# Side-chain recognition at a GreA/GreB C-terminal domain

The target was a transcription elongation factor GreA/GreB C-terminal domain-containing protein: MKQRLYQLTELDVARLEKHAEHNPRFQTMLDTLLERADIVQPDTIKANVVTMNSQITLLDEATQEQATWTIVYPDAANLELGRLNVFSPVGMALLGTQRGQMVKVMQPSGAEKLMKVSAIVFQPEANGEYTR

The starting design was a 68-residue minibinder: RVYDLTSREENGKKTFFGKYKVGEDFYEIMATVDLKTGKAVYRVAPFSFSDFSPEDQEKIKETIKRNQ

Structure prediction before any mutation:
């Protein structure tokens, strides 16, 4: 039986649940994410998976434009510094994906955009940072 | 409407940060206005500003203009 294509660390799930504790919209987003992912320990997650505080390169397949983003908790979000709030349509679509995976993301207009995680520039877990 | 609107002014430019709600979701936006020319650059990560509907684009622009 094939392993699911999505992974989350137990620590990231616990922290996400805490942030969503009193926010029904965030709880709904998180429940959807949890339905599709295997939950593993930080020291066993694959190095090519987008985890919390991972820095990644996103490729817009239609335009071929690329940009680098760090997936962060809400309080650390900062568009100018390239820090993307995980509790957003795009953040929830990216967390737990693997390098090279095509991801459909709902644009503000309601239309879907196809993006690719073209690189994992930094994953805390791959660098021994299991509690970052 | 734009939520949590803040700004800073530096070197003749005013940079705005906020959140724009579409349905039940918030999209973080940024606008940098050159105060000498009035020219503004709008961003919504990881999308382009043009990925907003025309109506939403105008609402955001109006809010930024009103707060300059």
């Amino acid at each position: 039986m094939k392993q699911r294509l999505y992974q989350l660390t137990e620590l990231d799930v616990a922290r996400l649940e805490k942030h969503a504790e009193h926010n029904p919209r965030f709880q709904t987003m998180l429940d959807t994410l949890l339905e599709r992912a295997d939950i593993v320990q930080p020291d066993t997650i694959k190095a090519n998976v987008v985890t919390m505080n991972s820095q990644i390169t996103l490729l817009d397949e239609a335009t071929q434009e690329q940009a680098t983003w760090t997936i962060v908790y809400p309080d650390a979000a900062n568009l100018e510094l390239g820090r993307l709030n995980v509790f957003s349509p795009v953040g929830m679509a990216l967390l737990g994906t693997q390098r090279g995976q095509m991801v459909k993301v709902m644009q503000p207009s309601g239309a879907e955009k196809l993006m690719k995680v073209s690189a994992i520039v930094f994953q805390p877990e791959a660098n021994g940072e299991y509690t970052r | 409407r734009v939520y949590d609107l803040t700004s800073r002014e530096e070197n003749g430019k005013k940079t705005f940060f906020g959140k724009y709600k579409v349905g039940e979701d918030f999209y973080e936006i940024m606008a940098t206005v050159d105060l000498k020319t009035g020219k503004a650059v709008y961003r919504v990560a990881p999308f382009s500003f043009s990925d907003f509907s025309p109506e939403d684009q105008e609402k955001i622009k109006e809010t930024i203009k009103r707060n300059q």

The site combined a nonpolar surface, including target W69, L79, P89, V90 and P108, with the charged side chains R25, E80 and K113. The binder met it with strands and loops, its R8, D25 and D51 forming salt bridges to target E80, R25 and K113, respectively.

All structures and binding outcomes described here were computed, and none was measured. Each round applied substitutions to the incumbent, the best design so far, and was judged against it.

## Round 1: F47->I

Isoleucine at binder position 47 decreased predicted affinity sharply. From its loop, F47 had packed against target V105, Q107, P108 and K113, whereas the variant could not be placed reliably. A short side chain branched close to the backbone may have fitted this surface poorly.

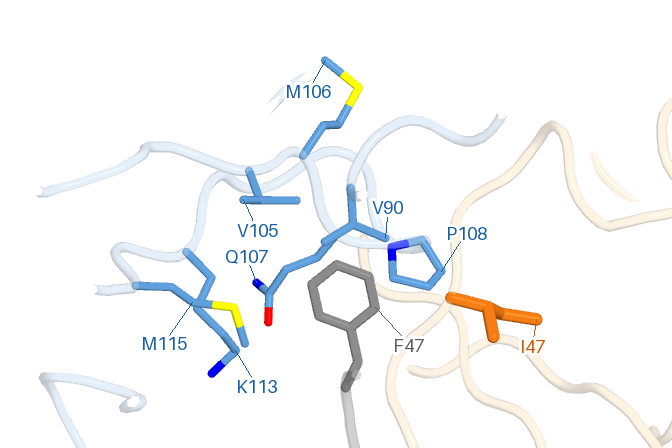
F47->I overlaid on the earlier pose near target V105, Q107, P108 and K113, with the old side chain gray, the new one orange and target residues blue. Throughout, dashed lines are the polar contacts of just the one model drawn; the text goes by what most predictions agree on, which may be fewer bonds.

## Round 2: R1->M + F26->P + E28->Q + P46->A

Predicted affinity increased greatly, and this variant became the incumbent. On the binder's fourth strand, E28 had only grazed the target, but Q28 hydrogen-bonded to the backbone of target R83 and N85. An amide can donate hydrogen bonds where a carboxylate cannot, which may explain part of the gain.

In the binder loop, A46 kept target V90 but gave up proline's contacts with L58, W69 and M115. Binder F47 gained M115, while Y27 lost Q107 and its hydrogen bond to the M106 backbone. Binder position 26 stayed marginal and position 1 made no lasting contact. No single substitution could be credited.

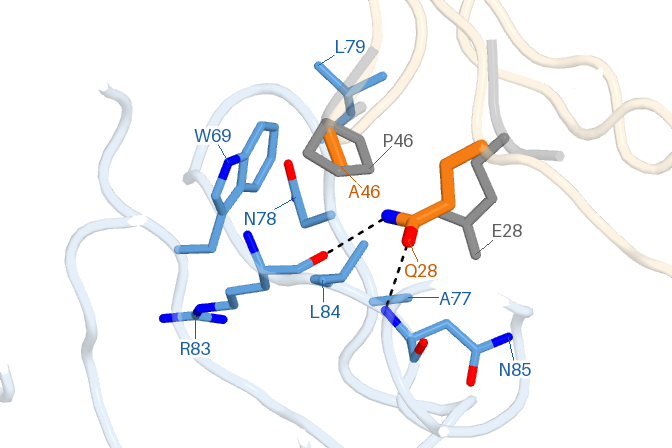
P46->A and E28->Q beside target W69, L79, R83, L84 and N85.

## Round 3: Q28->V + A45->V + D51->M + F52->I

Together these caused a large decrease in predicted affinity, leaving no dependable model of the complex. Valine could not reproduce the side-chain hydrogen bonds of binder Q28. The other substitutions altered binder loop residues: A45 on target W69, F52 on P108, and D51, whose backbone paired with that of S109. Any of them might have contributed.

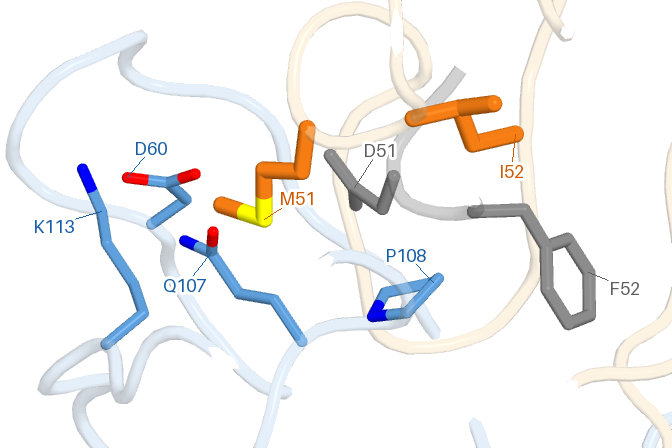
D51->M and F52->I near target Q107, P108 and K113.

## Round 4: E24->V + Y27->M

With this pair, predicted affinity decreased. Binder V24 only brushed target R25, against which glutamate had packed, and M27 retained target P108 but lost P89. Binder A46 gained L84, yet Q28 lost both hydrogen bonds and A45 left W69. The tyrosine ring may have steadied the fourth strand between the target prolines, though its role was not isolated.

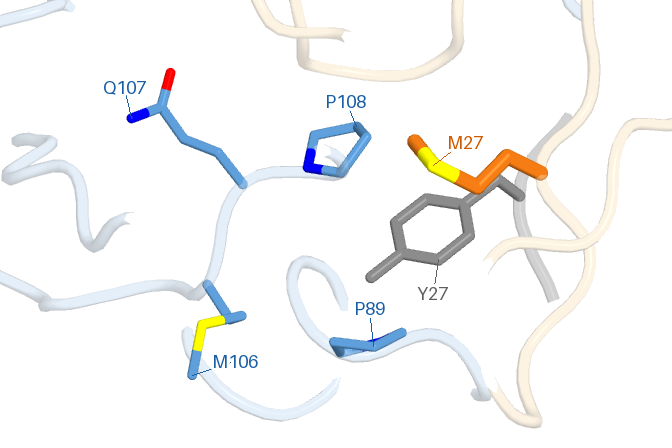
Y27->M beside target P89, M106, Q107 and P108.

## Round 5: Q28->V + R43->Y + D51->S + F52->E

Predicted affinity decreased steeply, and the binding mode became uncertain. The binder again lost the Q28 amide, and a charge replaced the F52 ring on nonpolar target P108. Both were plausible costs, inseparable from the changes at D51, beside target S109, and R43, at the edge of target L79.

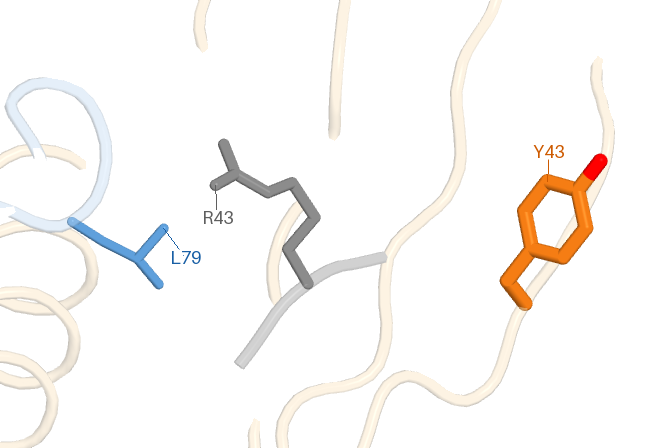
R43->Y overlaid on the earlier pose beside target L79.

## Round 6: R43->P + F47->W

The result was a large decrease in predicted affinity, with no reliable pose. Binder F47 had fitted among target V90, V105, Q107, P108, K113 and M115, where tryptophan may have been too large. Binder R43 had scarcely met the target, but proline lacks a backbone NH and could have disrupted the fifth strand.

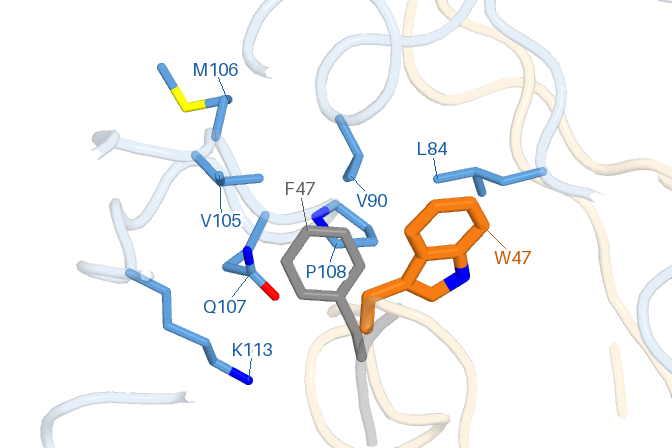
F47->W among target V90, V105, Q107, P108 and K113.

## Round 7: R8->Y + F17->Y + E24->W + V44->Y

This set of aromatic residues decreased predicted affinity substantially, and no convincing complex emerged. Binder R8 and F17 had both engaged target E80, and tyrosine could not replace the arginine's salt bridge. Larger rings at binder position 24, against target R25, and position 44, near L79, may also have caused crowding.

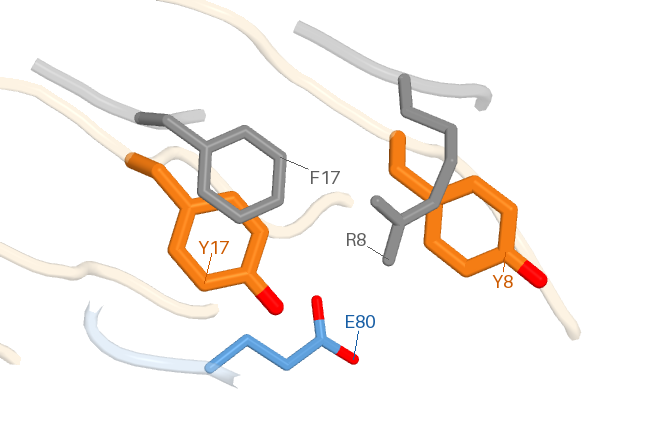
F17->Y and R8->Y near target E80.

## Round 8: R43->L

Predicted affinity decreased when leucine replaced this binder arginine. Both side chains made only glancing contact with target L79 from the fifth strand, so the contacts did not explain the loss.

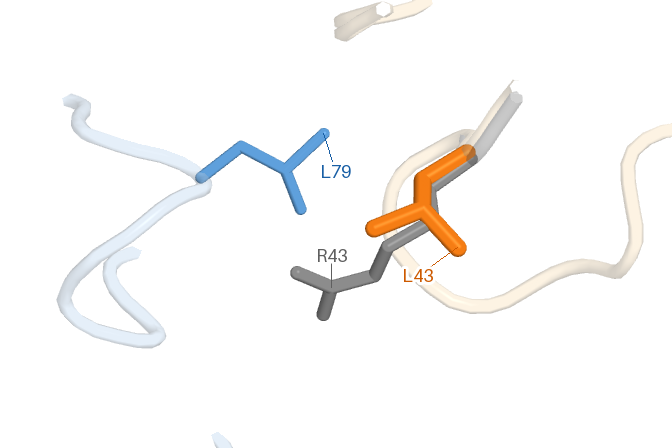
R43->L beside target L79.

## Round 9: D25->G

Glycine at binder position 25 decreased predicted affinity. The aspartate, on the fourth strand, had formed a salt bridge with target R25 and packed on P89. Glycine offered only a backbone hydrogen bond to R25.

Binder E24 traded its packing on R25 for a backbone hydrogen bond to it and a contact with target M106, and binder Y27 regained its bond to the M106 backbone. These apparently did not repay the lost charge pair and packing, or the flexibility glycine adds.

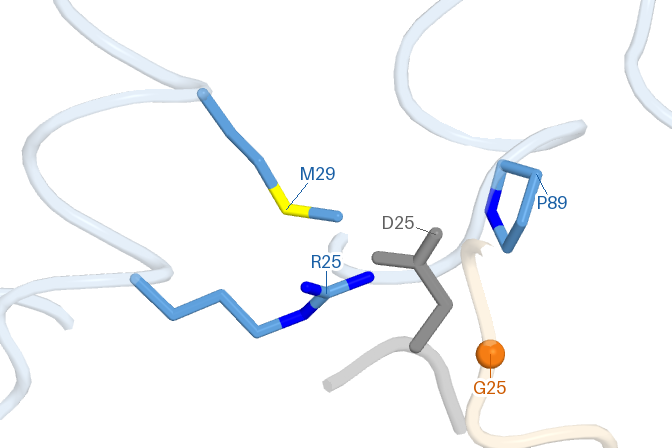
D25->G near target R25, M29 and P89.

## Round 10: R8->E + A46->L + F47->L + D51->Q

A steep decrease in predicted affinity followed, and the binder had no well-defined placement. Reversing the charge of binder R8 probably turned attraction to target E80 into repulsion. The loop also changed at A46 and F47, both on target V90, and at D51, beside S109, so the cause remained unresolved.

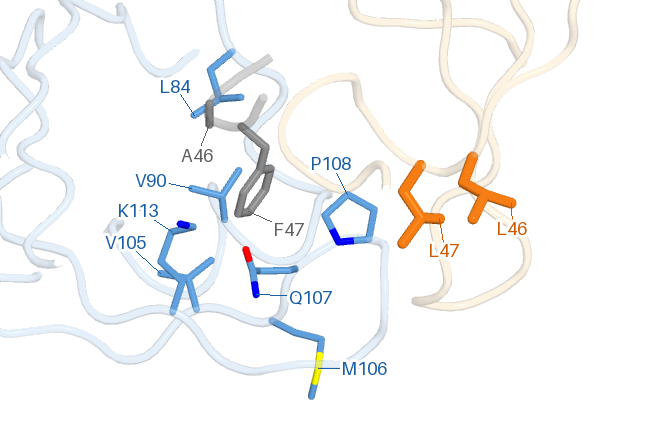
F47->L and A46->L overlaid on the earlier pose near target L84, V90, V105 and P108.

## Round 11: M30->V

This single substitution decreased predicted affinity greatly. From the binder's fourth strand, methionine had lain across target L79 and E80, whereas valine reached only L79. The position therefore seemed to need length as well as nonpolar character.

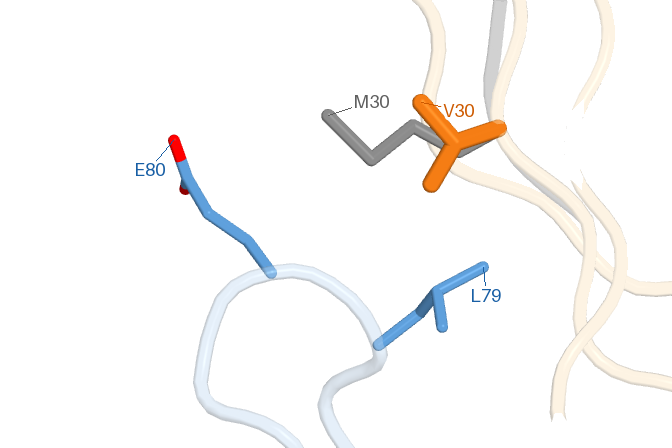
M30->V beside target L79 and E80.

## Round 12: F17->L + V44->A

Predicted affinity increased with these smaller residues, and both were carried forward. On the binder's third strand, L17 packed on target E80 as phenylalanine had. Binder A44 lightly touched W69 as well as L79, and D51 gained packing on P108. Reduced bulk may have let the binder settle better, but the contacts changed little and neither substitution was tested alone.

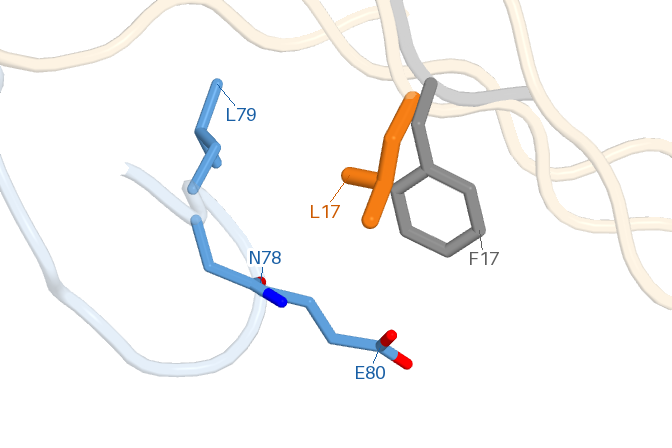
F17->L near target N78, L79 and E80.

## Round 13: Q28->E + A44->V + A46->G + S48->N

Relative to the new incumbent, predicted affinity decreased. Binder Q28 had packed on target L79 and bonded to the R83 and N85 backbone; glutamate did neither, consistent with a need for a donor. Binder G46 lost alanine's packing on V90, while V44 remained peripheral.

Binder N48 added a hydrogen bond to target E65, but packing also disappeared between binder L17, E24 and D25 and target E80, R25 and P89, respectively. The new bond apparently could not offset this broader loosening.

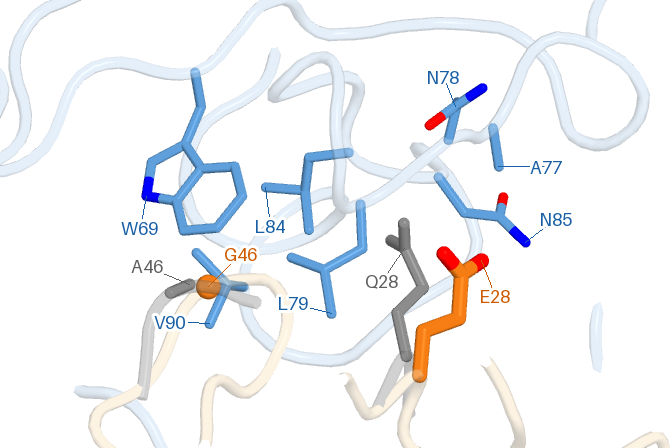
Q28->E and A46->G near target W69, L79, N85 and V90.

## Round 14: F47->L

Leucine at binder position 47 increased predicted affinity and was retained. It kept target V90 and P108 while giving up phenylalanine's contacts with V105, M106, Q107 and M115. Meanwhile, binder A46 gained target W69, and binder P26 packed on target F26.

A smaller side chain may have allowed better seating elsewhere. Isoleucine had fared very differently in round 1, so branching may have mattered, although the surrounding sequence also differed. The result suggested that the loss in round 10 came from leucine's companion substitutions.

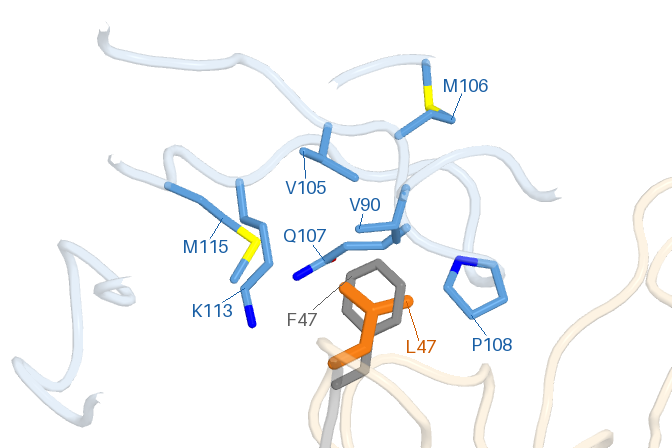
F47->L among target V90, V105, Q107, P108 and M115.

## Round 15: V22->I + A44->V + A45->L + F52->H

Predicted affinity decreased by a wide margin, and the complex could not be modelled with confidence. Binder A45 had packed on target W69 and L79, where leucine and the neighboring V44 may have lacked room. The other substitutions altered binder V22 and F52, both resting on target P108, with histidine making that contact more polar.

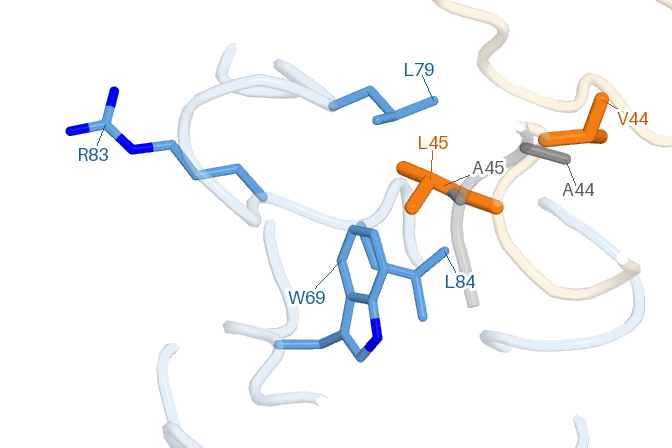
A45->L and A44->V overlaid on the earlier pose near target W69, L79, R83 and L84.

## Round 16: E24->K + D25->S + I29->M + A45->R

These substitutions brought a large decrease in predicted affinity and an uncertain pose. Beside target R25, the binder lost its salt-bridging aspartate and acquired a potentially repulsive lysine. Binder R45 introduced bulk and charge where alanine had met target W69 and L79. Binder I29 had only skimmed L79, and individual effects could not be separated.

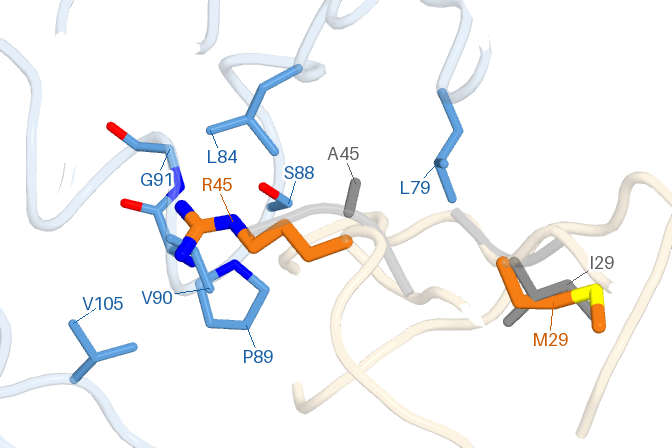
A45->R and I29->M overlaid on the earlier pose near target L79, L84, P89 and V90.

## The final design

The best design came from round 14 and carried R1->M + F17->L + F26->P + E28->Q + V44->A + P46->A + F47->L. Its interface was modelled with confidence, and its predicted affinity was far above that of the starting design.

Its sequence was: MVYDLTSREENGKKTFLGKYKVGEDPYQIMATVDLKTGKAVYRAAALSFSDFSPEDQEKIKETIKRNQ

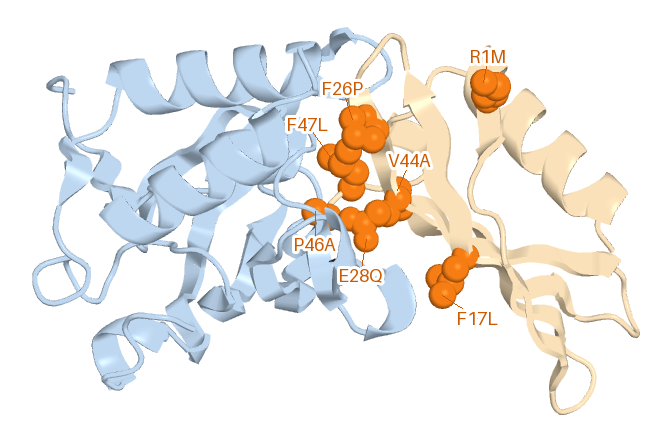
The final complex, with the target pale blue, the binder pale orange and side chains that differ from the start shown as orange spheres.

## What the target asks of a binder

The clearest preferences came from single substitutions. The predictions favored a long nonpolar side chain at binder position 30 across target L79 and E80, an aspartate at 25 paired with target R25, and leucine at 47 against V90 and P108. Arginine was preferred to leucine at binder position 43, for reasons the contacts did not reveal.

Combined substitutions gave more tentative support to an amide at binder position 28, facing the target R83 and N85 backbone, and to small residues at 44 to 46 near W69, L79 and V90. The favored design also kept binder R8 and L17 against target E80, Y27 across P89 and P108, V22 and F52 on P108, and D51 engaging S109 and K113.

The predictions argued against shortening binder position 30, stripping the side chain from 25 or placing isoleucine at 47. Less directly, they disfavored crowding positions 44 to 47, removing the donor at 28, and setting like charges opposite target R25 or E80.